# Reading the interface of a minibinder against a DUF4160 protein

The target is a DUF4160 domain-containing protein from Senegalimassilia.

Target sequence: MGMTPIYFREGGLAFGWFSNESGEPAHVHVFKGKDRSTSAKFWLNEDGPELAHNKARLSDRELRIAYAHINANRYRLMARWLSQFGA

Starting minibinder: MSAKERRLSTYHRFAIRVLEAFEKETDDPEIKKKFKERRKKARSAKPKDYGTAMKEVKKFFKDYLEANQ

A model of the two together, with the target as the first chain:
Amino acid sequence: MGMTPIYFREGGLAFGWFSNESGEPAHVHVFKGKDRSTSAKFWLNEDGPELAHNKARLSDRELRIAYAHINANRYRLMARWLSQFGA
Amino acid sequence: MSAKERRLSTYHRFAIRVLEAFEKETDDPEIKKKFKERRKKARSAKPKDYGTAMKEVKKFFKDYLEANQ
């Protein structure tokens, strides 16, 4: 079982990918604390991130914080996704 | 157009915007030139070559991110 590296951490949230993902549109996972079994998933759309699901049960405030960080880093996140999973 | 071709077209367009954003954000003229050249090459690809173009963009970003960590 492989784990995808966490790209960065901020405010008790971690952002990254699972190592075994394939065939999905560009996205990023948000993990709360040290739990990696569930996440909130955001699609990386050209016009900004879009919440796909919130299985980690982040609060509304935590989702807004996650959205802000993903939006601020969306091109860097997309570049990392392309480098690992694209094509 | 098939679903596969539509997905490749979407990623091709998005990759061009990502290259543009990196080009705009960097202050280093040599790095700007590298992004500009990659963007122009990716943009010139025809739909039949989008798969190859996206593989080249993937390698470009892999190399860039490794060099600039």
């Amino acid at each position: 079982m492989g784990m995808t590296p966490i790209y960065f951490r901020e405010g008790g949230l971690a952002f990254g990918w699972f190592s075994n993902e394939s065939g999905e549109p560009a996205h990023v996972h948000v993990f709360k604390g040290k739990d990696r079994s569930t996440s909130a998933k955001f699609w990386l759309n050209e016009d900004g991130p879009e919440l796909a699901h919130n299985k980690a049960r982040l609060s509304d405030r935590e989702l807004r914080i996650a959205y802000a960080h993903i939006n601020a880093n969306r091109y860097r996140l997309m570049a990392r996704w392309l480098s690992q999973f694209g094509a | 157009m098939s679903a596969k071709e539509r997905r490749l077209s979407t990623y091709h367009r998005f990759a061009i915007r990502v290259l543009e954003a990196f080009e705009k954000e960097t202050d280093d003229p040599e790095i700007k030139k590298k992004f500009k050249e990659r963007r122009k090459k990716a943009r010139s690809a025809k739909p039949k070559d989008y798969g190859t173009a996206m593989k080249e963009v993937k390698k470009f970003f892999k190399d860039y991110l490794e060099a600039n960590q």

Every structure here is a computed model of target and binder together, and every binding outcome is a prediction rather than a measurement.

## The edges of the interface

Is it correct to say that the binder mutant R13->L outperforms its parent sequence, the best design so far? No, predicted binding is on par. On the binder's first helix, R13 forms a salt bridge with target E46, whereas leucine finds no steady partner. The bridge seems dispensable, though a new contact between binder E25 and target Y75 may offset its loss. The starting design remains the parent sequence.

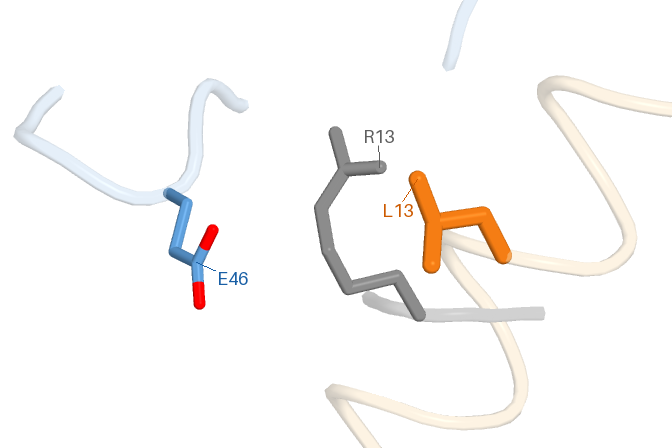
R13->L beside target E46, with the old side chain in gray, the new one in orange and the target's residues in blue. Each close-up shows one of several predicted models, with close polar atoms joined by dashes; the discussion ignores those that don't recur across predictions.

Suppose V57->F were present on the third helix. Would this make a poorer binder? Yes, a poorer one is predicted. Valine has no lasting contact with the target, and phenylalanine reaches target L82. But binder F61 loses its own contact with L82, among other shifts, so the new ring may simply displace a useful neighbor. V57 stays.

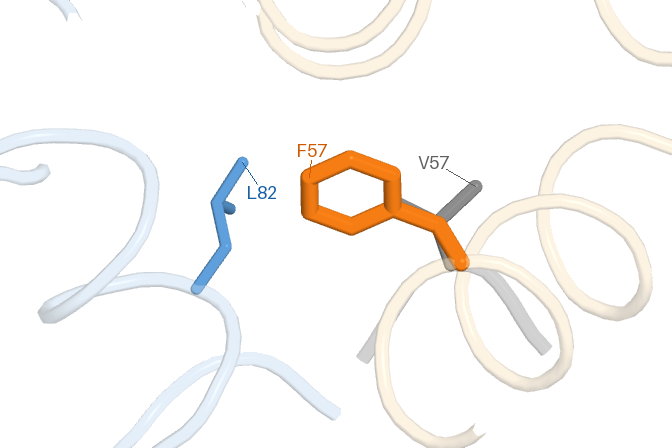
V57->F with target L82.

Does Q69->D, at the binder's C-terminus, weaken or strengthen binding? Neither; the prediction holds steady. Glutamine only grazes target R80, while aspartate forms a salt bridge with it. A charge pair at the end of a chain may earn little because it competes with water and restrains a mobile residue. The mutation is not kept.

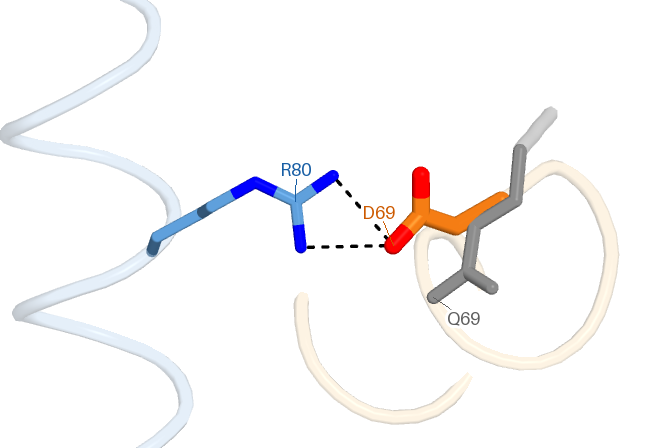
Q69->D with target R80.

## Around the target's last helix and E46

Is it correct to say that F61->Y binds better than the parent sequence? No, it is predicted to do far worse. Binder F61, on the third helix, lies against target A79 and L82. With tyrosine, the binder cannot be placed reliably, so there are no new contacts to inspect. Plausibly, this nonpolar patch offers the added hydroxyl neither room nor a hydrogen-bond partner.

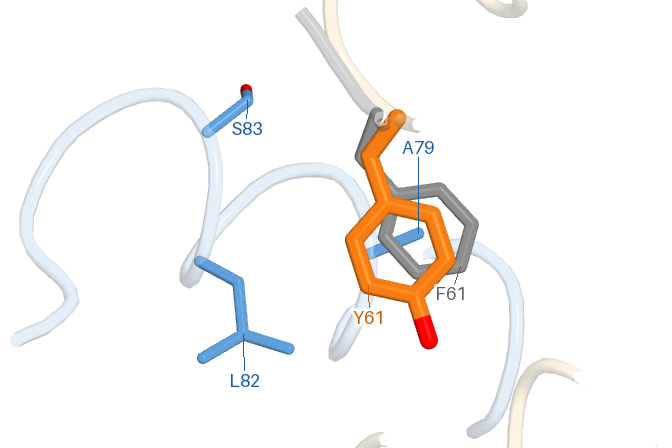
F61->Y with target A79, L82 and S83.

Suppose the first helix carried R17->E. Would binding suffer? Yes, the model says it would. Binder R17 rests against target E46, forms a salt bridge with it and hydrogen-bonds to target Y75. Glutamate gives up these interactions and puts a negative charge near E46. Either the losses or the repulsion could be responsible, and this mutant alone cannot separate them.

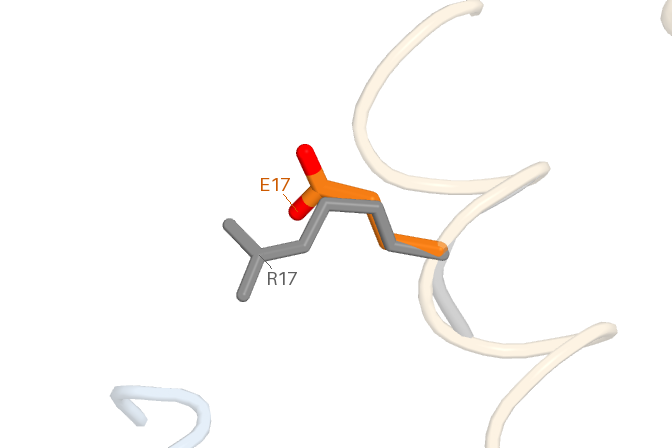
R17->E, with the old binder laid onto the new pose and no target residue near enough to draw.

Does K58->N, on the third helix, weaken or strengthen binding? It weakens predicted binding. Lysine lies along target S83 and hydrogen-bonds to the backbone of target G86. The shorter asparagine touches target L82 and G86 but lacks that bond, and binder Y11 also loses its bond to the backbone of target E24. Lysine's reach probably matters here, and the parent sequence keeps it.

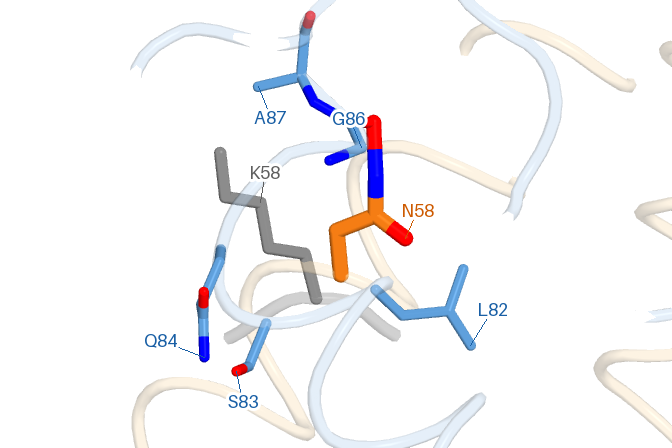
K58->N with target L82, S83, Q84, G86 and A87.

Would it be correct to say that R17->L outperforms the parent sequence? Yes, it is predicted to bind better. Leucine still rests against target E46, though without arginine's salt bridge or its hydrogen bond to target Y75, and binder E25 gains a contact with Y75.

Now compare the three residues tried here. Since leucine manages without those polar bonds, glutamate's trouble more likely comes from its own charge. Leucine favors helices and is cheaper to shield from water than either charged residue, which may explain its advantage. This mutant becomes the parent sequence.

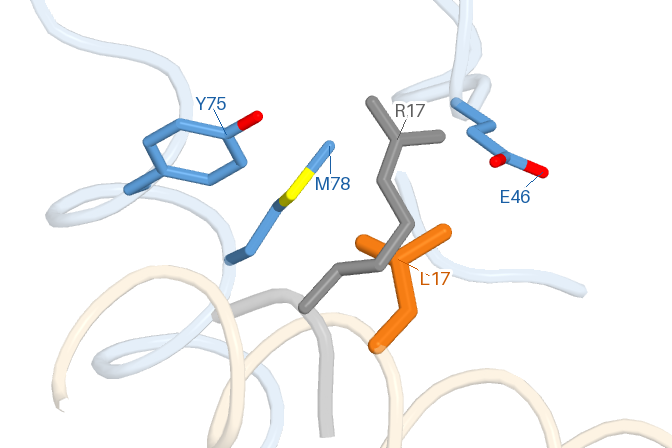
R17->L with target E46, Y75 and M78.

## The binder's first helix, facing M78 and the G23 loop

Suppose we add V18->Y. Would this be a poorer binder? No, it is expected to be about as good as before. Binder V18 touches target M78 and L82. Tyrosine keeps both, reaches target A26 and hydrogen-bonds to the backbone of target L44. Meanwhile, binder Y11 loses its hold on target E24, and binder F14 leaves target M78 for other partners. Gains and losses may cancel, and V18 stays.

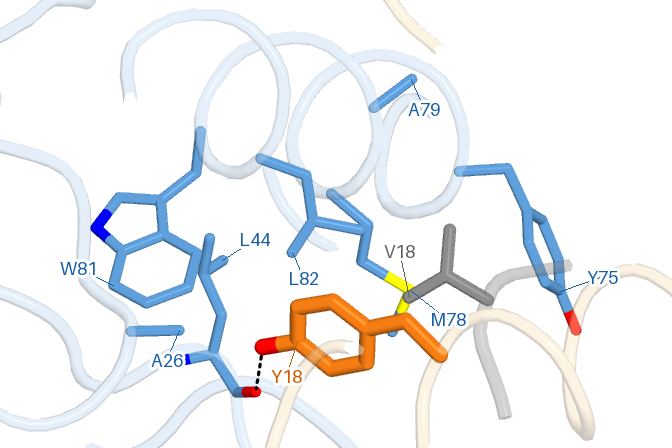
V18->Y among target residues including A26, L44, M78 and L82.

Does F14->W weaken or strengthen binding? In the prediction, it weakens it. Binder F14 sits against target A26, M78 and L82. Tryptophan keeps M78 but otherwise meets target N45, E46 and Y75, while binder R7, Y11 and L17 all give up contacts. The larger ring appears to fit only by turning away from L82 and unsettling its neighbors, and it is not carried forward.

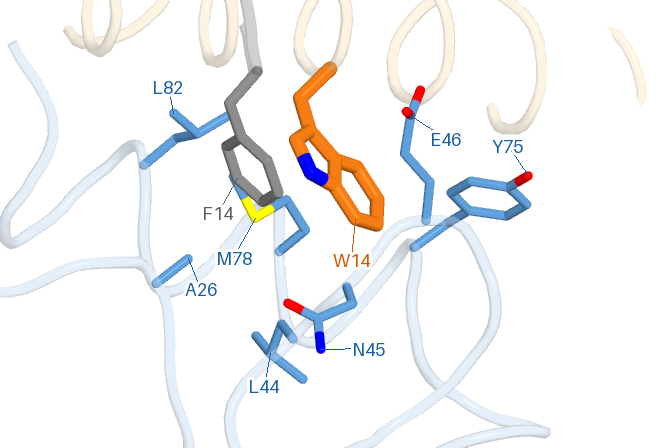
F14->W among target residues including A26, N45, E46, Y75, M78 and L82.

Can we say that R7->L outperforms the parent sequence? We cannot; computed binding is on par. Near the start of the first helix, arginine and leucine both lean on G23 in a target loop. That contact apparently needs no positive charge. The parent sequence retains R7.

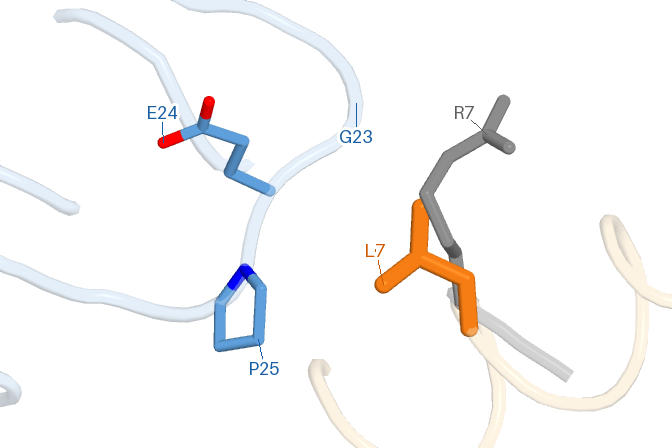
R7->L with target G23, E24 and P25.

## Across the binder's first and third helices

Suppose F61->Y were present now, alongside L17. Would the binder be poorer? Yes, far poorer by prediction. Phenylalanine here contacts target A79, L82 and S83, and the tyrosine mutant again has no dependable position on the target. Seeing this in two backgrounds supports the inference that the site cannot accommodate the hydroxyl.

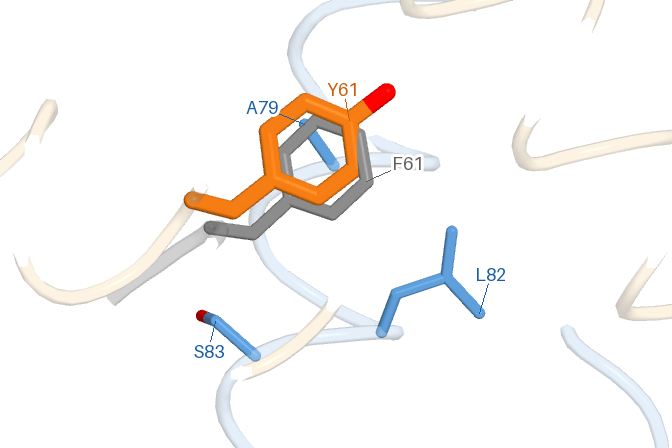
F61->Y in the L17 background, with target A79, L82 and S83.

Does S9->A weaken or strengthen binding? Neither, as modeled. This first-helix position makes no consistent target contact as serine or as alanine. Alanine generally suits a helix better, and binder Y11 picks up a contact with target G86, but no clear benefit follows. S9 stays.

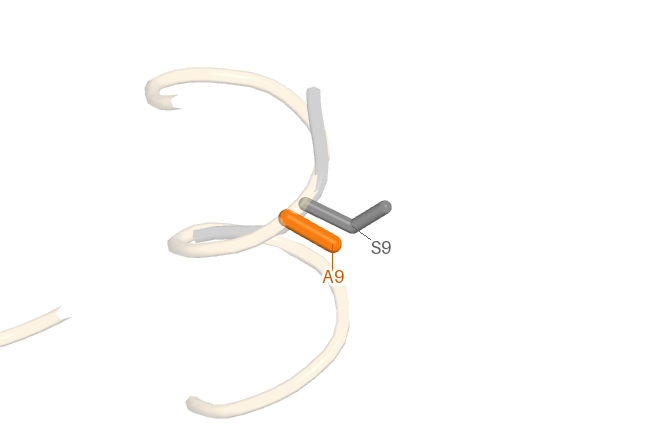
S9->A, with no target residue close enough to show.

Is it correct to say that F14->L outperforms the parent sequence? It is; predicted binding improves. Leucine keeps phenylalanine's contacts with target M78 and L82 and trades target A26 for W81. Around it, binder Y11 reaches target G86, binder L17 meets target Y75 as binder E25 leaves it, and binder K58 touches target A87.

At position 14, then, the predicted order is leucine, phenylalanine, tryptophan. The smallest of these hydrophobic side chains may let the binder settle more closely against the target helix. L14 joins L17 in the parent sequence.

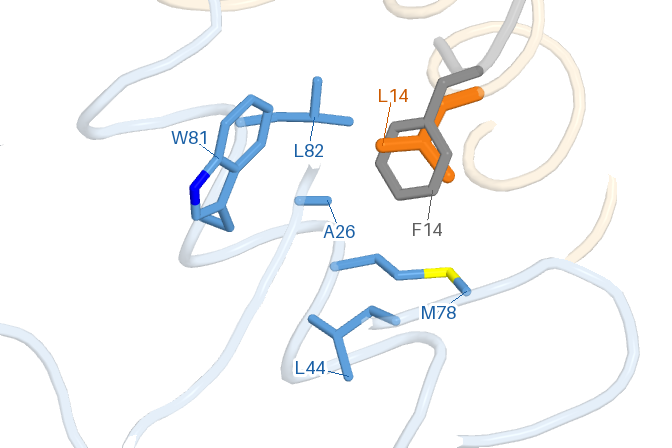
F14->L with target A26, L44, M78, W81 and L82.

## The binder's second helix and the ends of its third

Suppose the second helix carried A42->S. Would binding be poorer? Yes, it is predicted to be. Neither residue has a steady contact with the target, so direct contacts do not explain this. Elsewhere, binder L14, V18 and M54 lose touch with target W81, L82 and G86, respectively. Serine, more polar and less suited to a helix, may disturb the fold that positions them. A42 stays.

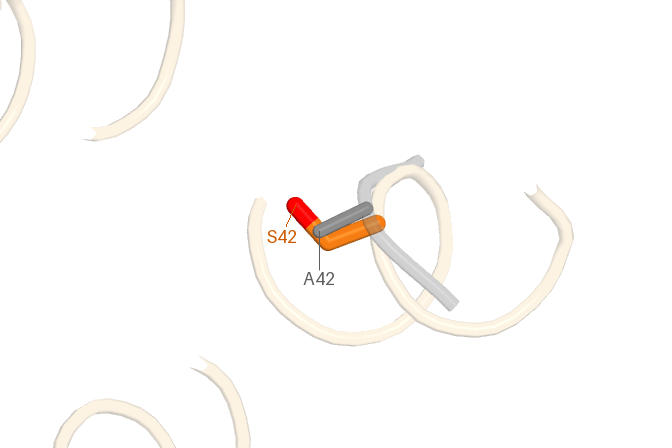
A42->S, with no target residue within drawing distance.

Does L65->G weaken or strengthen binding? It weakens predicted binding greatly. Late in the third helix, binder L65 covers target A79 and R80, and glycine has no side chain to replace it. Binder Y11, L14 and M54 lose contacts too. Because glycine also tends to loosen helices, the damage may combine lost packing with a less stable scaffold. L65 is retained.

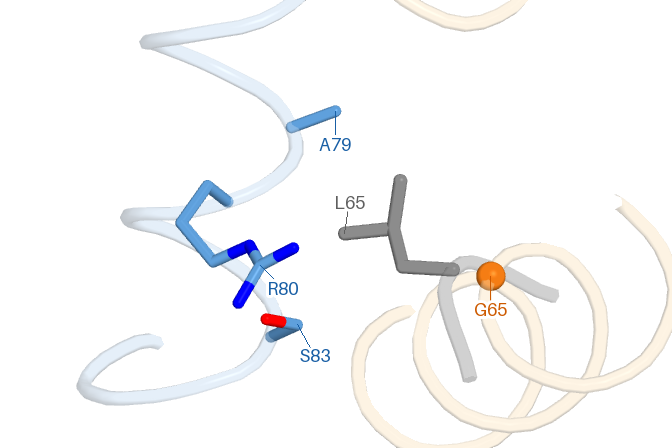
L65->G with target A79, R80 and S83.

Is it fair to say that E37->S outperforms the parent sequence? No, the two are predicted to be on par. Neither glutamate nor serine engages the target from this second-helix position, and the other contacts are unchanged. Serine thus seems easier to tolerate here than at binder position 42, but the mutation is not adopted.

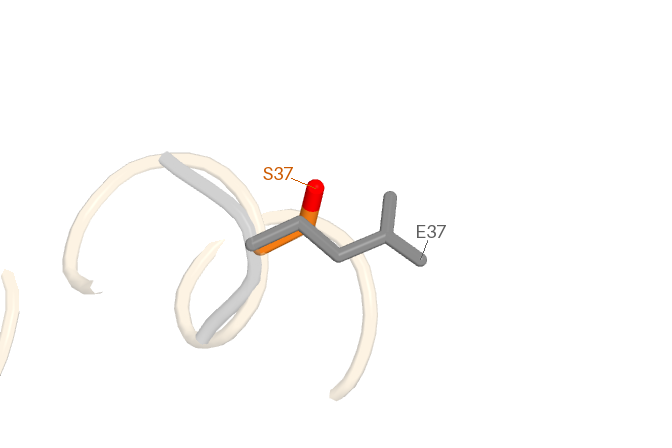
E37->S, with no target residue near enough to appear.

Suppose K55->R were present. Would this become a poorer binder? No, it is expected to be about as good as before. From the third helix, lysine and arginine both touch A87, the last residue of the target chain. One long, positive side chain seems to stand in for the other, and K55 stays.

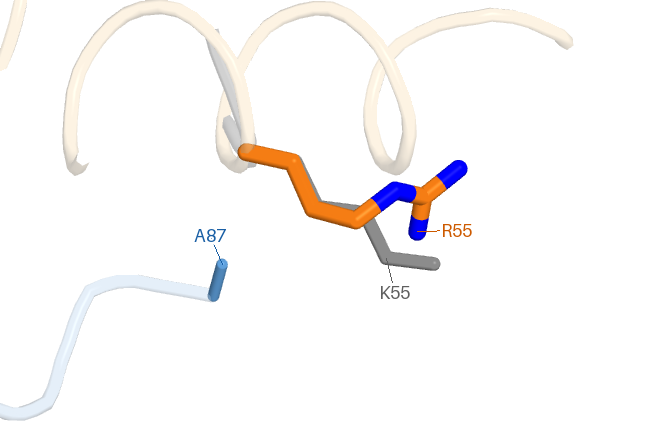
K55->R with target A87.

## The interface as a whole

The best design overall carries R17->L and F14->L. It is predicted to bind far better than the starting design, and its interface is modeled with confidence.

Final sequence: MSAKERRLSTYHRLAILVLEAFEKETDDPEIKKKFKERRKKARSAKPKDYGTAMKEVKKFFKDYLEANQ

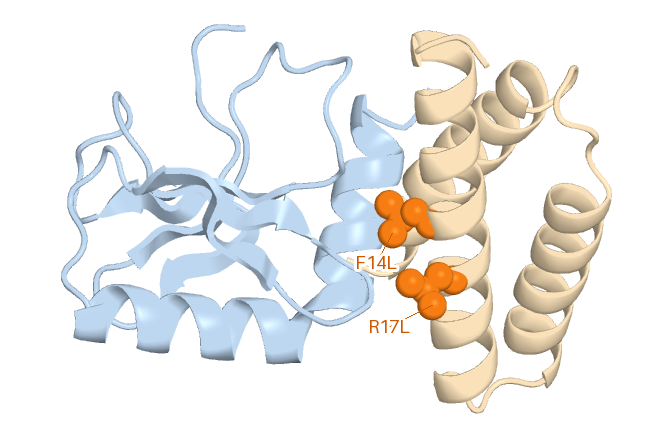
The whole final complex, with the target in pale blue, the binder in pale orange and the changed side chains, L14 and L17, as orange spheres.

So what does this target want from a binder? The predictions favor a largely nonpolar face laid along the target helix from Y75 to F85. On the binder's first helix, that means leucine at 14 against target M78, W81 and L82, and leucine at 17 against target E46 and Y75. Binder position 18 accepts valine or tyrosine. Binder Y11, A21 and F22 extend this face, although no mutation tests them.

On the binder's third helix, the predictions strongly favor phenylalanine over tyrosine at 61 and leucine over glycine at 65, where the two residues together cover target A79, R80, L82 and S83. They also favor lysine at 58, long enough to hydrogen-bond to the backbone near the target's C-terminus. Salt bridges from binder positions 13 and 69 appear optional, and the substitutions tried at 7, 9, 37 and 55 make little difference.

In the binder, the predictions argue against a negative charge at 17, bulky rings at 14 or 57 and serine at 42, and most strongly against a hydroxyl on the ring at 61 or glycine at 65.